Student: The target is the heat-shock protein Hsp20 from Desulfobacterales: MFRIAEQKWKPQMDMYETPDEIIIMGEIAGVNKEDLELEISSKAVKVQGNRTQFPRIDNAKYRLAEIQYGKFERILYLPSPIDPEVVSASYTNGFLQVRLAKLKLDKTFKVPITEE

The starting minibinder is: DKYEEVRQLYLDYLKEYKGAPYLVEHLEDLFRQFESPYANSPDPDKIADIFKGYFEEIVEEWKRENQ

Backbone model:
């Protein structure tokens, strides 16, 4: 009945919006920074990676198993367009922080004038 | 009502694609992400239009990849 498709767990996320930025905070403890990937566009942020289970504990049996391990992925859809070239990210104490600059509304355009 | 347009689109997609559990998970997550910006925006109709577009883009991407 099922071919078990690879299941990906979804990290808990907060999203904050200021006049100039969108700030994403992800709770993703126990991940090596090298296993954490971000893909950013003007419309969305994809956070993905792998959380490796701790090594075996000798002579142990599970009695409660709530921590999610393995591949994770979450796509965060932005309520305002951003400039994907103006971004920063940090991962500290198990929290991922991504800062995204919103597109400026007061752009100045130089209009070329031609003579014919 | 722009909220109801997004909710109905979401429900229609869930029904249409119930055999695609990965797509269904993404649709459910997108709807969860829609609620707070819609409720807290000074322009909720704009938020609804943006997220309606996201729903449509996800489904179109899935169709293209799964033929």
């Amino acid at each position: 009945m099922f071919r078990i498709a690879e299941q990906k767990w979804k990290p808990q996320m907060d999203m904050y919006e200021t006049p100039d930025e969108i700030i994403i905070m992800g709770e993703i403890a126990g991940v090596n920074k090298e296993d954490l990937e971000l893909e950013i566009s003007s419309k969305a942020v994809k956070v993905q990676g792998n959380r490796t289970q701790f090594p075996r504990i000798d002579n142990a049996k599970y009695r409660l198993a709530e921590i999610q391990y393995g591949k994770f992925e979450r796509i965060l859809y932005l309520p305002s367009p951003i400039d994907p070239e103006v971004v920063s990210a940090s991962y500290t104490n198990g929290f991922l922080q991504v800062r995204l600059a919103k597109l400026k509304l007061d752009k100045t355009f130089k209009v070329p004038i031609t003579e014919e | 009502d722009k909220y109801e347009e997004v909710r109905q689109l979401y429900l229609d997609y869930l029904k249409e694609y119930k055999g695609a559990p990965y797509l269904v998970e993404h649709l459910e997550d997108l709807f969860r992400q829609f609620e707070s910006p819609y409720a807290n925006s000074p322009d909720p109709d704009k938020i609804a239009d943006i997220f309606k577009g996201y729903f449509e883009e996800i489904v179109e991407e899935w169709k293209r990849e799964n033929q």

Where do they meet?

Tutor: The site centers on the target's strand from Arg74 to Leu78, with loop residues Lys10, Lys43 and Pro79 nearby. The binder's second and third helices lie against it, with Leu30, Phe51, Tyr54 and Ile58 gathered around target Tyr77. Every structure and effect on binding here comes from a prediction model, not from measurement.

Student: What does the first step do, with glutamate in place of binder Asp29 in helix 2?

Tutor: It is expected to reduce affinity. Asp29 rests against target Lys10 and forms a salt bridge with target Arg74. Glutamate, one carbon longer, keeps the bridge but loses the Lys10 contact. The starting design remains the running best.

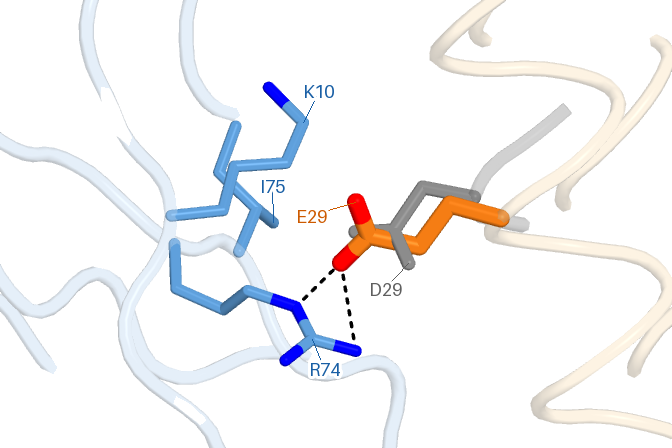
Glutamate (orange) replaces binder Asp29 (gray), with target Lys10, Arg74 and Ile75 in blue. These views use one predicted model apiece and draw its polar contacts as dashes; the text counts only contacts that most of the models share.

Student: And tryptophan in place of Tyr54, in helix 3?

Tutor: That is computed to be strongly unfavorable. The tyrosine hydrogen-bonds to the target backbone at Lys43 and Leu78 while packing against Lys43 and Tyr77. The variant has no reliable pose, but tryptophan's bulk and lack of a hydroxyl plausibly explain the loss.

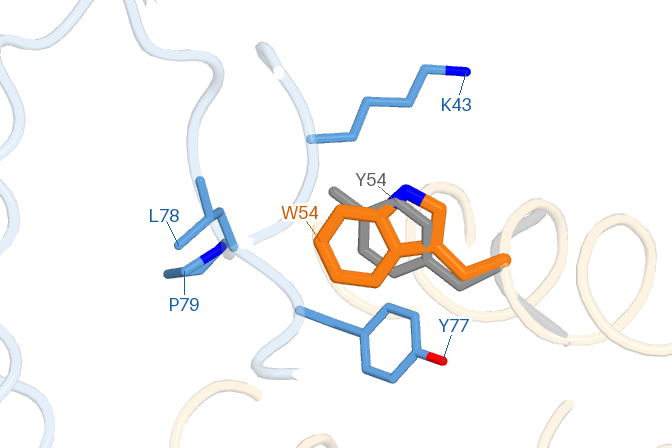
Tryptophan replaces Tyr54, overlaid on the earlier pose beside target Lys43, Tyr77, Leu78 and Pro79.

Student: What about aspartate in place of Glu25 and lysine in place of Ala39, both in helix 2?

Tutor: The pair is expected to enhance affinity and joins the running best. Glu25 only leans on target Lys10, whereas the shorter aspartate forms a salt bridge with it. Position 39 has no lasting target contact either way. The bridge is a plausible cause, but neither replacement is tested alone.

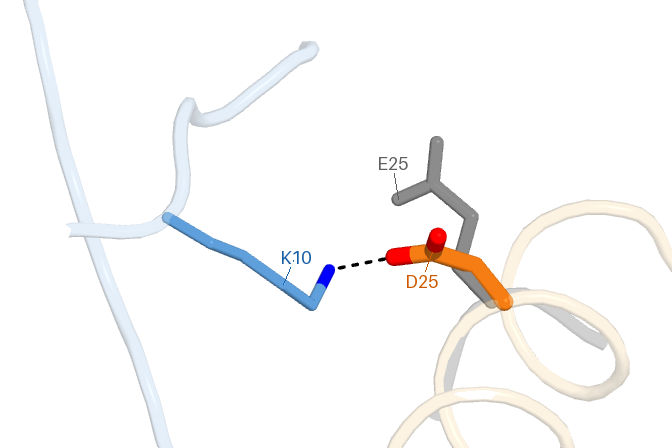
Aspartate replaces Glu25 beside target Lys10.

Student: Lysine in place of Glu56, in helix 3?

Tutor: Predicted affinity is essentially unchanged. Neither side chain steadily touches the target, which probably explains why reversing the charge matters so little. Glu56 stays.

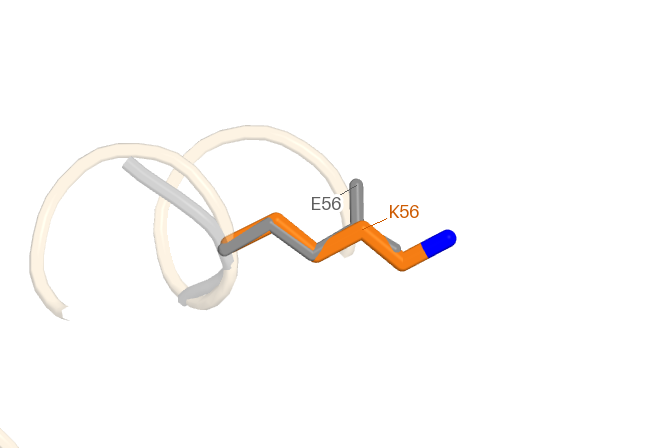
Lysine replaces Glu56, with no target residue near enough to draw.

Student: How does tryptophan fare in place of Asp29?

Tutor: It is expected to reduce affinity sharply. No dependable pose emerges, but a large neutral ring cannot reproduce the salt bridge to target Arg74, and it may crowd the site.

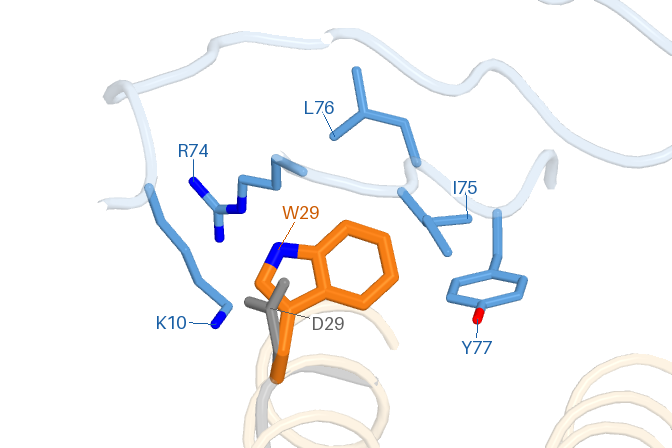
Tryptophan replaces Asp29, overlaid on the earlier pose near target Lys10 and Arg74 through Tyr77.

Student: Serine in place of Ala20, in a binder loop?

Tutor: The computed effect is about neutral. Neither residue holds a contact with the target, so the added hydroxyl seems to have no partner there. The running best keeps alanine.

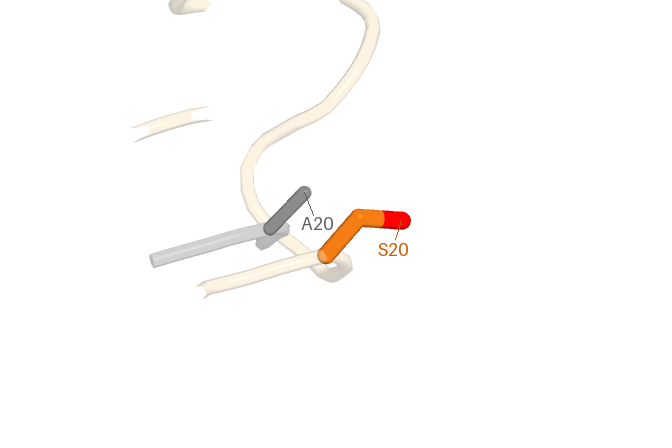
Serine replaces Ala20, with no target residue within drawing range.

Student: And serine in place of Glu57, in helix 3?

Tutor: Expected affinity hardly moves. The salt bridge to target Lys43 disappears and serine makes no steady contact instead, suggesting that this bridge contributes little. Glu57 is retained.

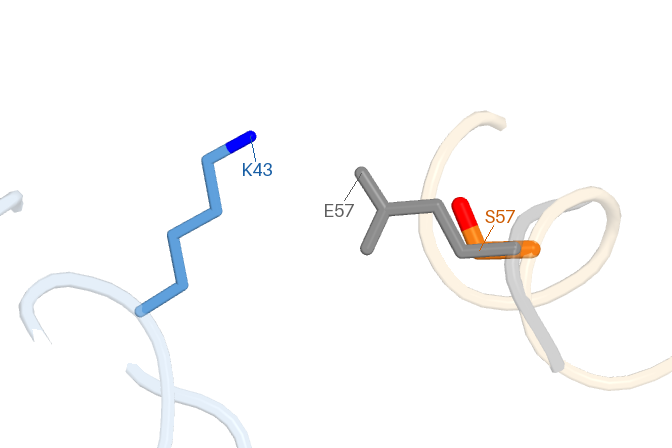
Serine replaces Glu57 near target Lys43.

Student: What happens with glutamine in place of Asp29?

Tutor: This step is computed to be very unfavorable. Glutamine still lies against target Lys10, but offers Arg74 a neutral hydrogen bond instead of a salt bridge. Binder Arg32 also no longer sits close to the like-charged Arg74, yet any relief fails to compensate. The negative charge appears to matter.

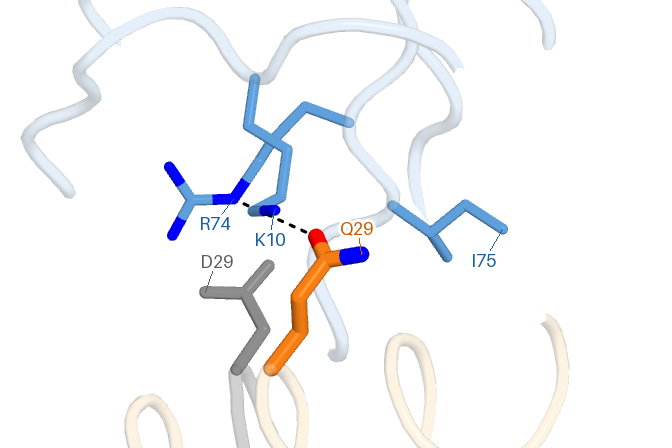
Glutamine replaces Asp29 beside target Lys10, Arg74 and Ile75.

Student: What about glutamate in place of Asp29 again, now that the binder carries Asp25 and Lys39?

Tutor: Here it is expected to reduce affinity greatly. Glutamate keeps the bridge to target Arg74 and packs against both Arg74 and Lys10, so the contacts do not explain the drop. Aspartate's shorter reach may simply fit better.

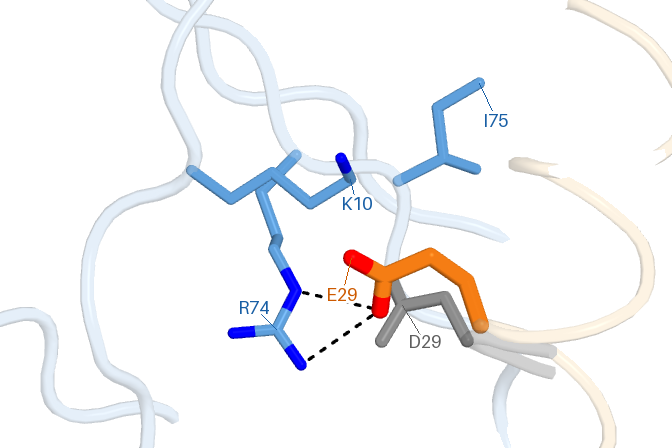
Glutamate replaces Asp29 beside target Lys10, Arg74 and Ile75.

Student: Suppose glutamine in place of Asp29 comes with histidine in place of Gln33, a helical turn away?

Tutor: Together they are computed to be highly unfavorable, and the binder cannot be placed with confidence. Gln33 normally hydrogen-bonds to the target backbone at Ile75 and Tyr77 and rests on Leu76. Histidine may not match that amide's geometry, but its share is unclear because glutamine at 29 is already costly alone.

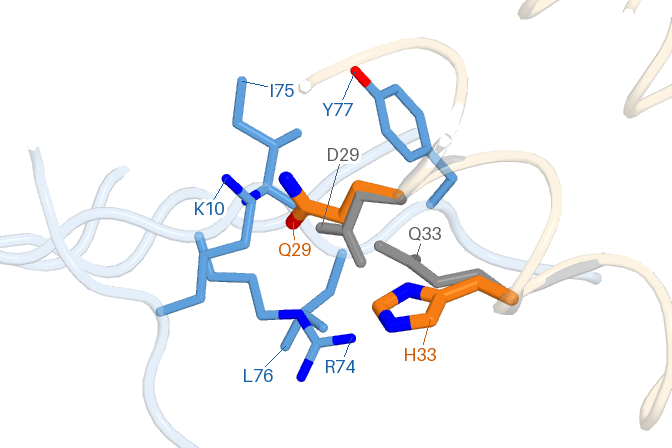
Histidine replaces Gln33 and glutamine replaces Asp29, overlaid on the earlier pose near target Lys10 and Arg74 through Tyr77.

Student: Glutamate in place of Tyr54, with alanine in place of Glu57?

Tutor: A large reduction in affinity is expected, and the pose is uncertain. The pair removes the tyrosine's ring and hydroxyl, plus the acid that pairs with target Lys43. Since serine is tolerated at 57, losing Tyr54 is the likelier cause, though this step does not isolate it.

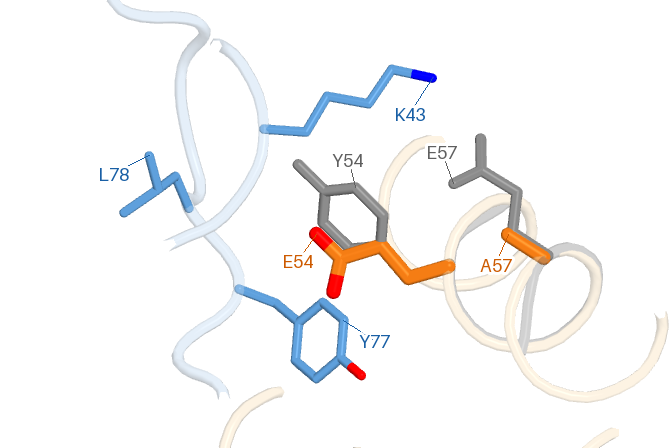
Glutamate replaces Tyr54 and alanine replaces Glu57, overlaid on the earlier pose beside target Lys43, Tyr77 and Leu78.

Student: And leucine in place of Asp29?

Tutor: It is computed to be strongly unfavorable, with no trustworthy pose. Leucine branches like aspartate but is nonpolar, so it presumably suits the positive charges of target Lys10 and Arg74 poorly.

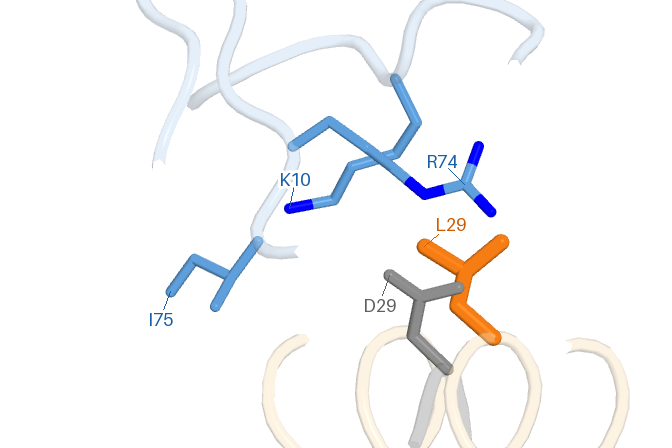
Leucine replaces Asp29, overlaid on the earlier pose near target Lys10, Arg74 and Ile75.

Student: How about valine in place of Ile58, in helix 3?

Tutor: Predicted affinity stays about level. Both side chains pack against target Tyr77, so the smaller one apparently suffices. The running best keeps isoleucine.

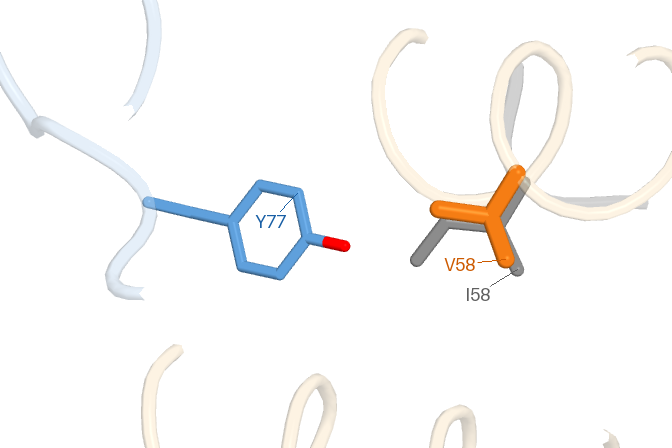
Valine replaces Ile58 beside target Tyr77.

Student: Methionine in place of Pro37, in helix 2?

Tutor: That is expected to enhance affinity, and it enters the running best. Proline only grazes target Pro79, while methionine packs against both Pro79 and the target's strand residue Met15. Its long, flexible side chain covers more nonpolar surface, which seems to outweigh the loss of binder Tyr54's hydrogen bond to the backbone of target Lys43.

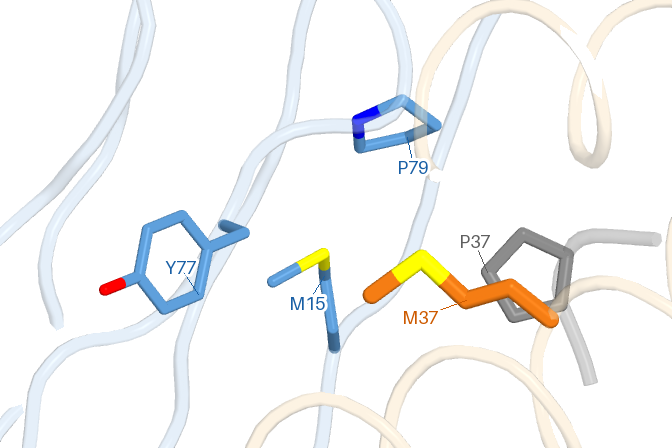
Methionine replaces Pro37 near target Met15, Tyr77 and Pro79.

Student: What of glycine in place of that Met37, with leucine in place of Phe51 in helix 3?

Tutor: The combination is computed to be very unfavorable. Glycine gives up target Met15 and Pro79, and leucine loses the phenylalanine's contact with target Tyr77. Binder Tyr54 regains its hydrogen bond to the Lys43 backbone, but that is not enough. Lost packing is the likely reason, though the two replacements cannot be separated.

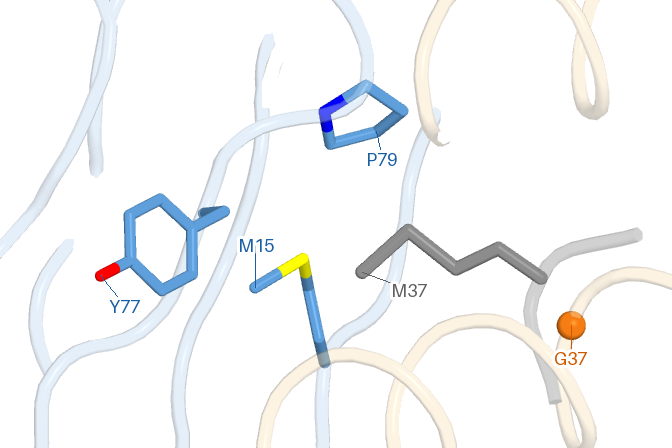
Glycine replaces Met37 near target Met15, Tyr77 and Pro79.

Student: And methionine in place of Glu57, with leucine in place of Ile58?

Tutor: They are expected to reduce affinity substantially. Methionine trades the bridge to target Lys43 for contact with target Tyr77, leucine only brushes that ring, and the binder shifts on the target. Because losing the bridge is tolerated with serine, disturbed packing is the more plausible explanation, and either replacement could be responsible.

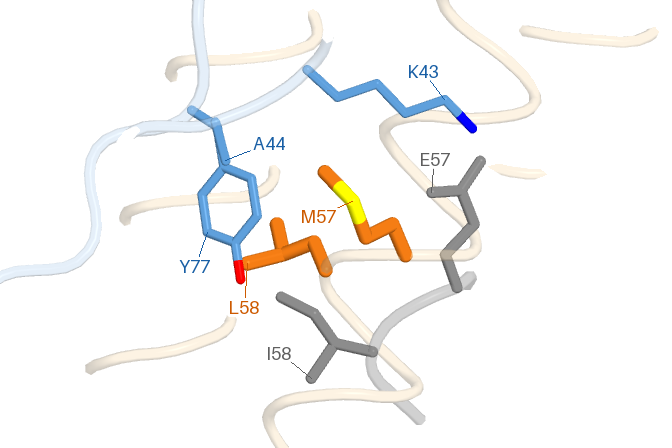
Methionine replaces Glu57 and leucine replaces Ile58 near target Lys43, Ala44 and Tyr77.

Student: Which design is best overall?

Tutor: The one carrying Asp25, Met37 and Lys39, which has a confidently modelled interface and is computed to be far more favorable than the start: DKYEEVRQLYLDYLKEYKGAPYLVDHLEDLFRQFESMYKNSPDPDKIADIFKGYFEEIVEEWKRENQ

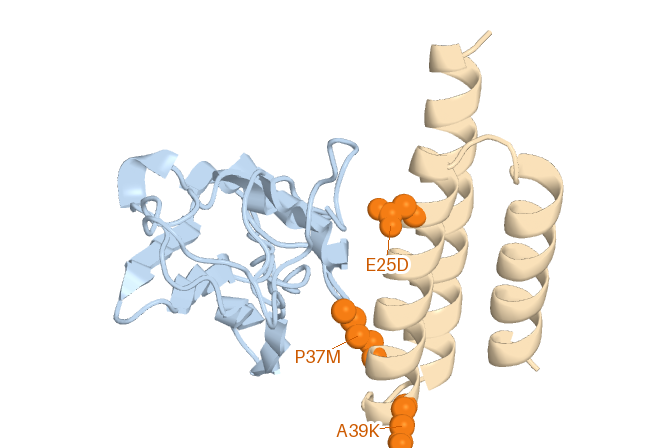
The final complex shows the target in pale blue and the binder in pale orange, with side chains that differ from the start as orange spheres.

Student: So what does this target want from a binder?

Tutor: The predictions favor short acids facing target Lys10 and Arg74: aspartate at binder position 29 above all, and probably at 25, where it is tested only alongside Lys39. Along the target strand, they favor keeping the binder's Gln33 and Tyr54, whose amide and hydroxyl can hydrogen-bond to its backbone.

They also favor nonpolar cover, with binder Leu30, Phe51, Tyr54 and isoleucine or valine at 58 around target Tyr77, binder Ile47 on target Pro79, and methionine at 37 reaching target Met15 and Pro79. Binder positions 20, 56 and 57 tolerate the single replacements tried. The things to avoid are lengthening or neutralizing Asp29, exchanging Tyr54 for a bulkier ring or an acid, shrinking 37 and 51 together, and pairing methionine at 57 with leucine at 58.